Interviewer: What is the target?

Designer: A DUF1934 domain-containing protein from Mogibacterium, possibly just one domain of it. The modelled site is mostly strands and loops, with a broad hydrophobic surface and several charged residues.

Interviewer: The target sequence is: MAKNKATLRIRNRQYEESLEPSGNAFARKLTLDDEMEMITEATVYTKENSTYITYEESEKTGMQDSRTMIKLTGDIVEVHRYGKKKKNDGMNLDLHLEKGRRELVRYRLPVGSVNIETVTHDVTHDLDEEGFGKIFAEYSMYFGDETMGSRRNKLEMTIRPE

The starting binder, a nanobody, is: EVQLVESGGGLVQAGGSLRLFCAASGFKASRYFVAWLRQAPGKRREWVALIVPNGGILYADSVKDRFTISRDNAKNTVSLQMNSLKPEDTAIYFCARVQIILGELWGQGTQVTVSS

How do they meet?

Designer: Numbering runs sequentially along each chain, without an antibody scheme. The binder's CDR1 reaches the target's Glu16, Asp33 and Arg151, CDR2 covers its Val111 to Val114 and Phe143, and CDR3 lies against its Ile10, Arg81 and Tyr107. All structures and binding effects here are a prediction model's estimates, presumably reasonable but never measured. Each trial is compared with the baseline, the best design so far.

Interviewer: What does the first trial, F33M/V98A, do?

Designer: It scores level with the baseline, which stays. The binder's Phe33 touches the target's Tyr107, Leu109, Val114, Ile116 and Phe143; methionine keeps part of that patch, losing Leu109 and Ile116. Val98 only grazes the target's Met63, so alanine has little to lose.

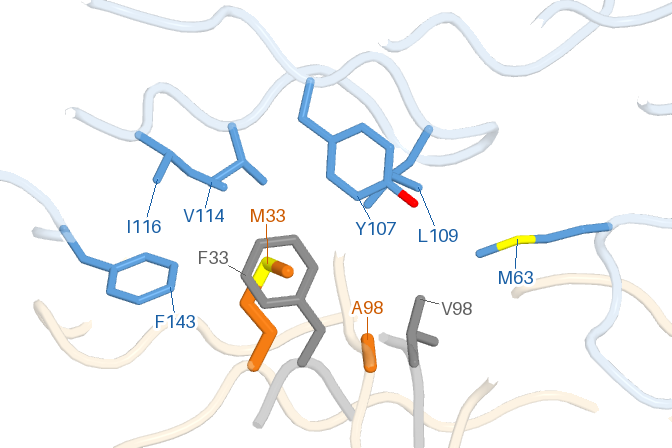
F33M/V98A with target Met63, Tyr107 and Phe143; in the close-ups, old side chains are gray, new ones orange and target residues blue. Dashes in these pictures mark polar contacts in a single prediction; the text counts only contacts that most of the models share.

Interviewer: And L50Q/N54H/I100K?

Designer: It is predicted to destabilize the complex severely, leaving no reliable binding pose. In the baseline, Leu50 touches the target's Val111, Asn54 hydrogen-bonds to its Phe143 backbone, and Ile100 sits among its Leu93, Tyr107, Ile116 and Met141. Burying lysine's charge there is plausibly costly, though any of the mutations could contribute.

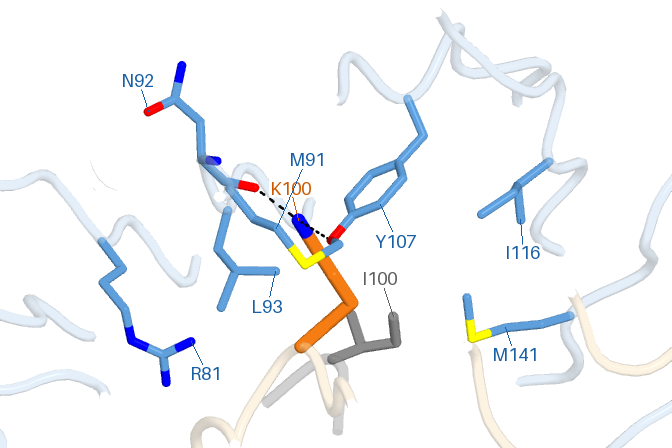
I100K with target Leu93, Tyr107, Ile116 and Met141.

Interviewer: How does R31Y/I101M/L102M fare?

Designer: It is predicted to be tolerated, without displacing the baseline. Tyr31 gives up arginine's salt bridges to the target's Glu16 and Asp33 but hydrogen-bonds to Glu16. In CDR3, Met101 trades the target's Leu95 and Arg81 for Val79 and Leu155, while Met102 keeps leucine's partners and adds the target's Glu37 and Met38. Gains and losses may cancel.

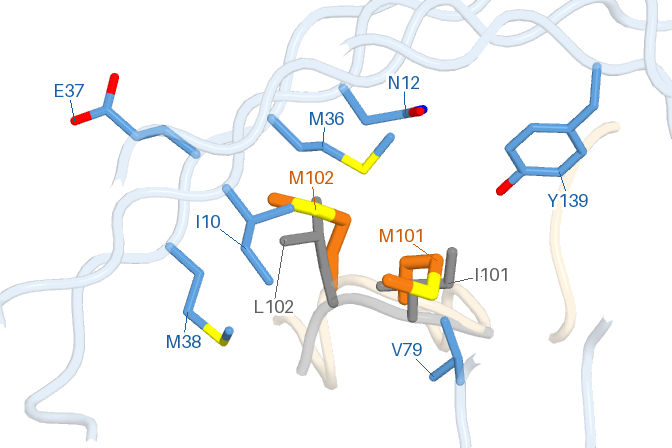
I101M/L102M with target Ile10, Met36, Met38 and Val79.

Interviewer: What about R31F/F33I/I101F?

Designer: The calculation shows no real preference, so the baseline stands. Phe31 rests on the target's Glu16 and Arg151 without salt bridges, Ile33 retains only its Val114 and Phe143, and Phe101 reaches its Val79 and Leu155. Arg31's charge appears dispensable, and position 101 seems to accept varied hydrophobic shapes.

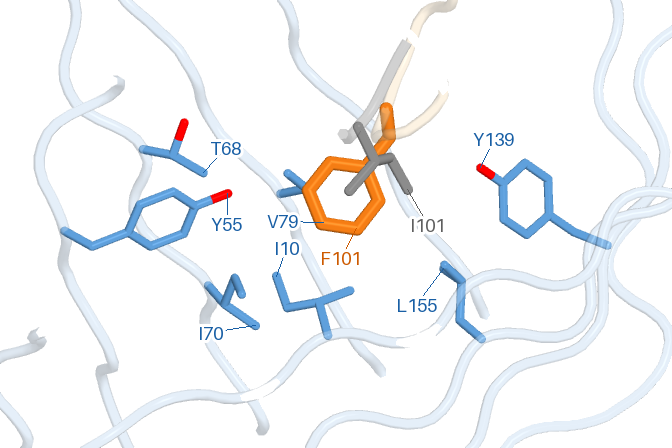
I101F with target Ile10, Val79 and Leu155.

Interviewer: And P53L/L102R?

Designer: That scores below the baseline. Leu53 in CDR2 touches the target's Phe143, as proline does. Arg102 keeps the target's Ile10 and gains Met38, but loses Asn12 and Met36. I suspect a charge suits this largely hydrophobic spot poorly, although replacing the rigid proline could also matter.

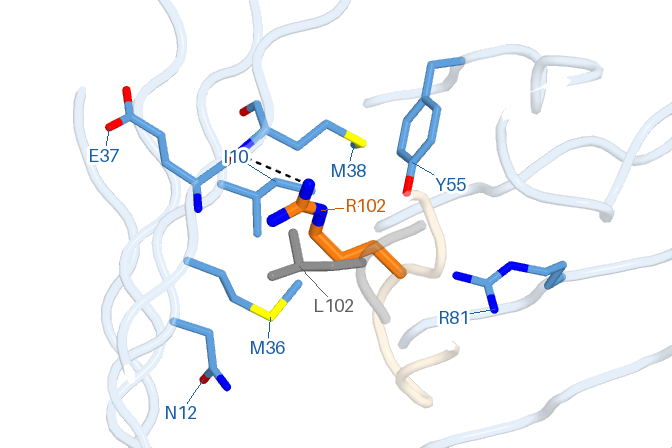
L102R with target Ile10, Asn12, Met36 and Met38.

Interviewer: What happens with L50M/I100Y?

Designer: It is disfavored by the calculation. Met50 shifts from the target's Val111 to Leu109, and the binder's framework Trp47 loses both. Tyr100 preserves the backbone hydrogen bond to the target's Arg81 but no longer touches its Leu93. The ring may fit less well, or the disturbance around Trp47 may be responsible.

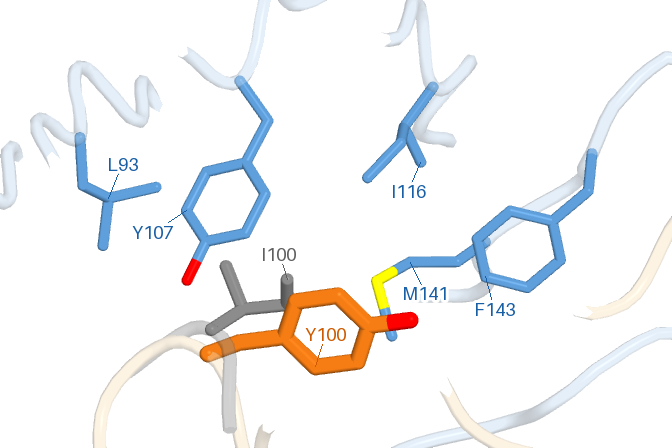
I100Y with target Leu93, Tyr107, Ile116 and Met141.

Interviewer: And V52L/G103N/E104T?

Designer: The predicted effect is neutral, and the baseline remains. Leu52 still meets the target's Val114, Thr104 still meets its Thr61, and Asn103 settles against its Met38, which glycine only brushes. The binder's Ile101 loses its backbone hydrogen bond to the target's Arg81, with no evident net cost.

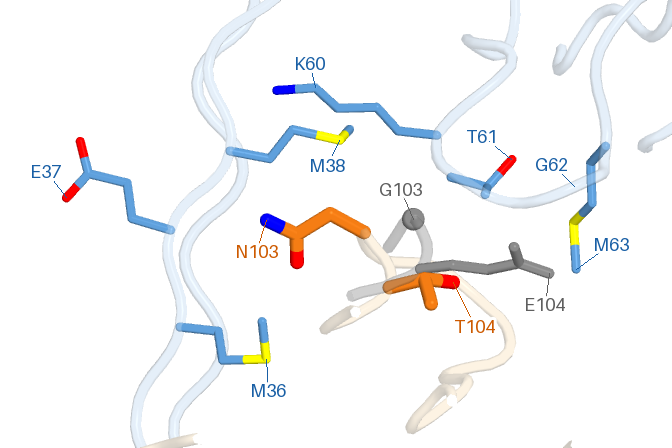
G103N/E104T with target Met38 and Thr61.

Interviewer: What does R31N/Y32H do?

Designer: It is predicted to stabilize the complex and becomes the baseline. In place of arginine's salt bridges, Asn31 hydrogen-bonds to the target's Asp33 and Arg151, and through its backbone to Gln14. His32 hydrogen-bonds to the target's Asp33, where tyrosine uses Asp34. The binder's Phe27 and Lys28 also engage that Asp33, though Ile100 loses the target's Leu93 and Ile116. Smaller polar residues may let CDR1 nestle against these mixed charges, but the credit belongs to the pair.

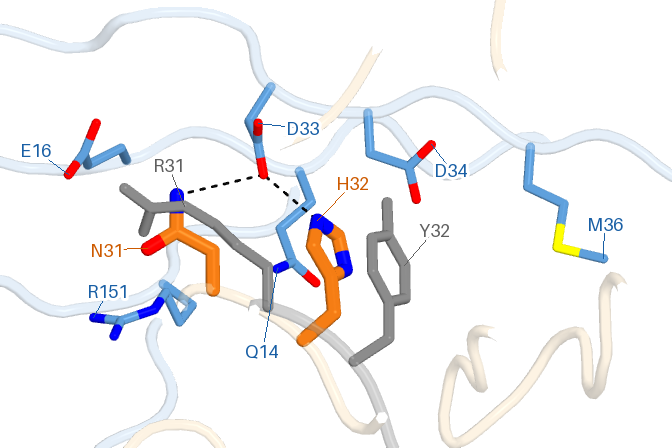
R31N/Y32H with target Gln14, Asp33, Asp34 and Arg151.

Interviewer: From there, what about F27Y/I101L/L102R?

Designer: It is predicted to be damaging. Tyr27 loses phenylalanine's contact with the target's Asp33. Leu101 keeps isoleucine's partners and adds the target's Val79, while Arg102 leaves its Ile10, Asn12 and Met36, touching Met38 and Tyr55. Both trials with Arg102 do poorly, which suggests a mismatch without isolating it.

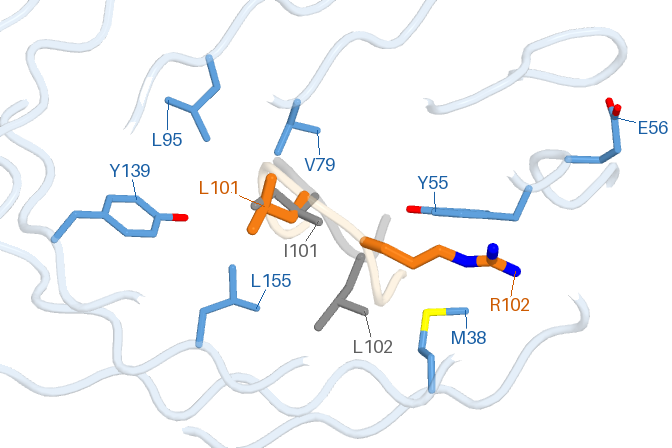
I101L/L102R with target Met38, Tyr55, Val79 and Leu95.

Interviewer: And N54L/R97Y/I100V?

Designer: It scores far below the baseline. Leu54 cannot make asparagine's hydrogen bond to the target's Phe143 backbone, and Tyr97 replaces a salt bridge to its Asp34 with a hydrogen bond. Val100 keeps isoleucine's contacts and adds the target's Leu93, so the lost polar interactions seem the likelier cause.

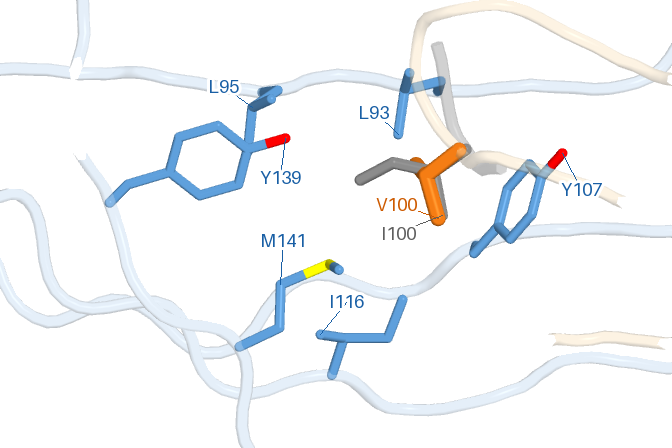
I100V with target Leu93, Tyr107 and Ile116.

Interviewer: How about F27L/F33Y?

Designer: The calculation disfavors it. Leu27 hardly reaches the target's Asp33 and Asp34, which phenylalanine lies against. Tyr33 loses the target's Tyr107 and brings a hydroxyl to a hydrophobic patch. Either could hurt, even though the binder's Ile100 regains the target's Leu93 and Ile116.

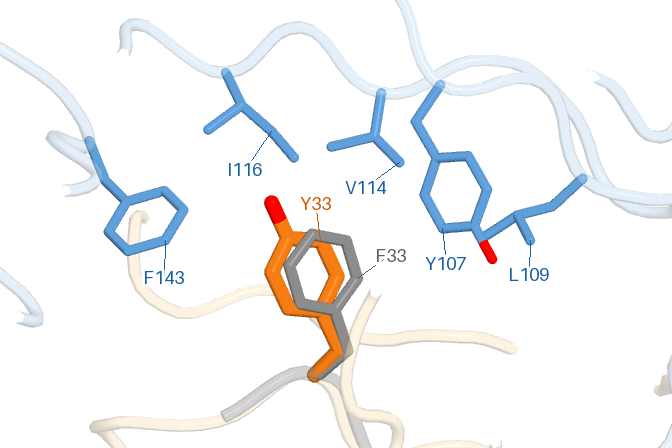
F33Y with target Tyr107, Val114, Ile116 and Phe143.

Interviewer: And K28S/N31Y/Q99F?

Designer: It is predicted to be highly damaging. Ser28 loses lysine's salt bridge to the target's Glu16, Tyr31 loses asparagine's hydrogen bonds, and Phe99 loses glutamine's bonds to the target's Asn12 and Asp34. Tyr31 is tolerated in the earlier trial, so I infer that the cost lies in dismantling this newer polar network.

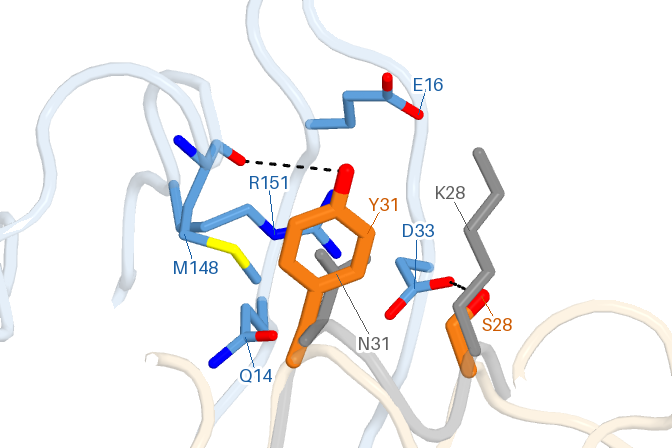
K28S/N31Y with target Gln14, Glu16, Asp33 and Arg151.

Interviewer: What comes of G26A/G103A?

Designer: It scores below the baseline. Residue 26 only skims the target's Asp33 either way. Ala103 touches the target's Thr61, but the binder's Glu104 loses its backbone hydrogen bond to that residue. A backbone shift is possible, yet Asn103 is tolerated earlier, so the contacts give no firm explanation.

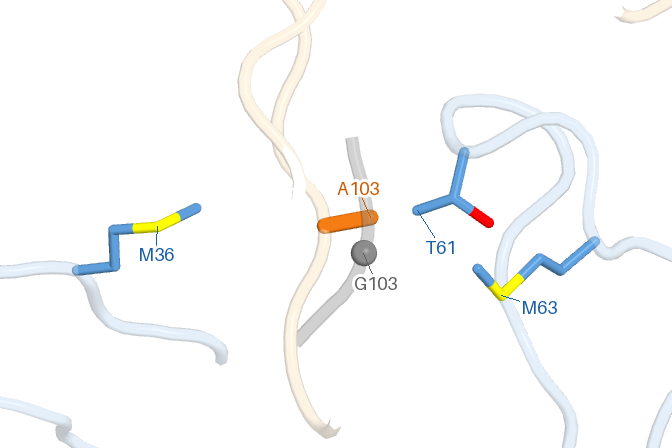
G103A with target Met36, Thr61 and Met63.

Interviewer: And L58Y/I100L/E104P?

Designer: It is predicted to be advantageous and becomes the baseline, retaining R31N/Y32H. Tyr58 keeps the target's Val111 and exchanges Gly112 for Val114. Leu100 reaches the target's Leu93, Ile116 and Met141 as well as Tyr107. Pro104 gives up glutamate's backbone hydrogen bond to the target's Thr61 but gains its Met63 and Met91, and the binder's Val98 also meets Met91. Broader hydrophobic packing probably helps, though no mutation is tested alone.

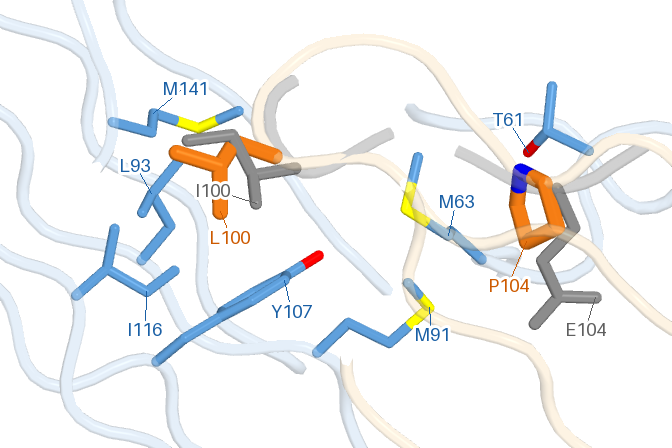
I100L/E104P with target Met63, Met91, Leu93, Tyr107 and Ile116.

Interviewer: What about N31D/Q99D?

Designer: It is strongly disfavored by the calculation. Asp31 forms a salt bridge with the target's Arg151 but sits near its negative Glu16 and Asp33. Asp99 hydrogen-bonds to the target's Asn12, losing glutamine's bonds to Asp34 and Tyr107. Repulsion from this acidic region plausibly outweighs the new bridge.

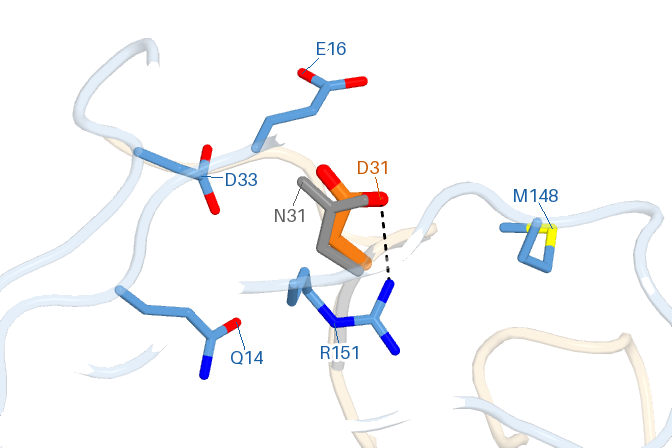
N31D with target Glu16, Asp33 and Arg151.

Interviewer: And F33G/L100R/L102G?

Designer: It is predicted to destabilize the complex greatly. Gly33 abandons nearly all of phenylalanine's hydrophobic patch, Arg100 keeps only the backbone hydrogen bond to the target's Arg81, and Gly102 loses leucine's packing against its Ile10, Met36 and Met38. Much of the interface's core disappears at once.

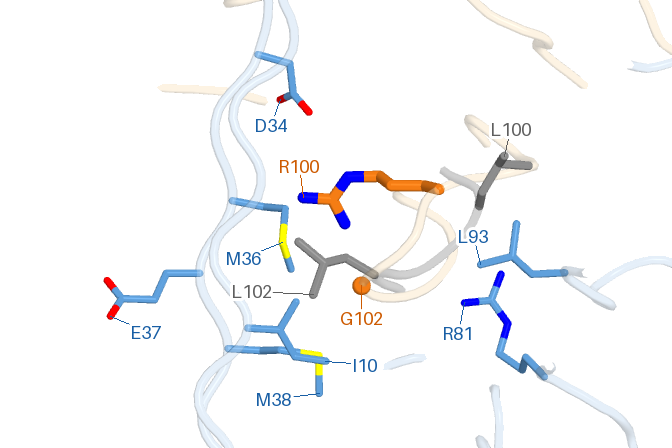
L100R/L102G with target Ile10, Met36, Met38, Arg81 and Leu93.

Interviewer: Which design comes out best overall?

Designer: The one carrying R31N/Y32H/L58Y/I100L/E104P. It scores far above the start, with a confidently predicted interface.

Its sequence is: EVQLVESGGGLVQAGGSLRLFCAASGFKASNHFVAWLRQAPGKRREWVALIVPNGGIYYADSVKDRFTISRDNAKNTVSLQMNSLKPEDTAIYFCARVQLILGPLWGQGTQVTVSS

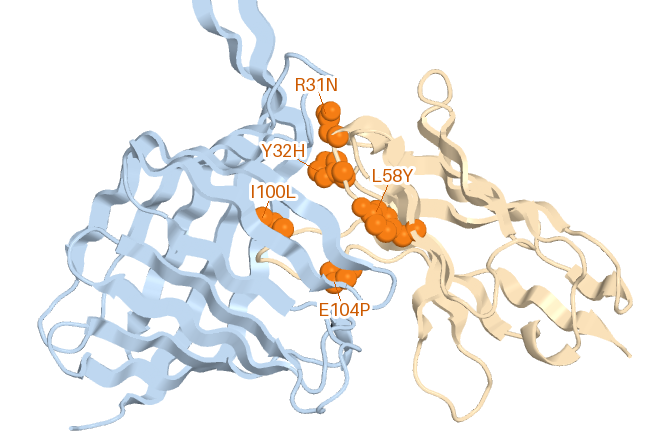
The final complex, target pale blue and binder pale orange, with side chains that differ from the start as orange spheres.

Interviewer: What does this target want from a binder?

Designer: The predictions favor a hydrophobic core with polar partners around it, although grouped mutations make each position's role an inference. The core uses the binder's Phe33 and Leu100 around the target's Tyr107 and Ile116, with uncharged, hydrophobic residues at 101 and 102 toward its Ile10 and Met36. The binder's Trp47, Leu50 and Tyr58 cover the target's Val111, and Pro104 meets its Met63 and Met91.

At the edges, they favor compact hydrogen-bonding residues at binder positions 31 and 32, beside Phe27. They also favor keeping Lys28 and Arg97 opposite the target's Glu16 and Asp34, and the hydrogen bonds of the binder's Asn54 and Gln99. They disfavor designs that put positive charges at 100 or 102, add acids at 31 and 99, or shrink core side chains to glycine.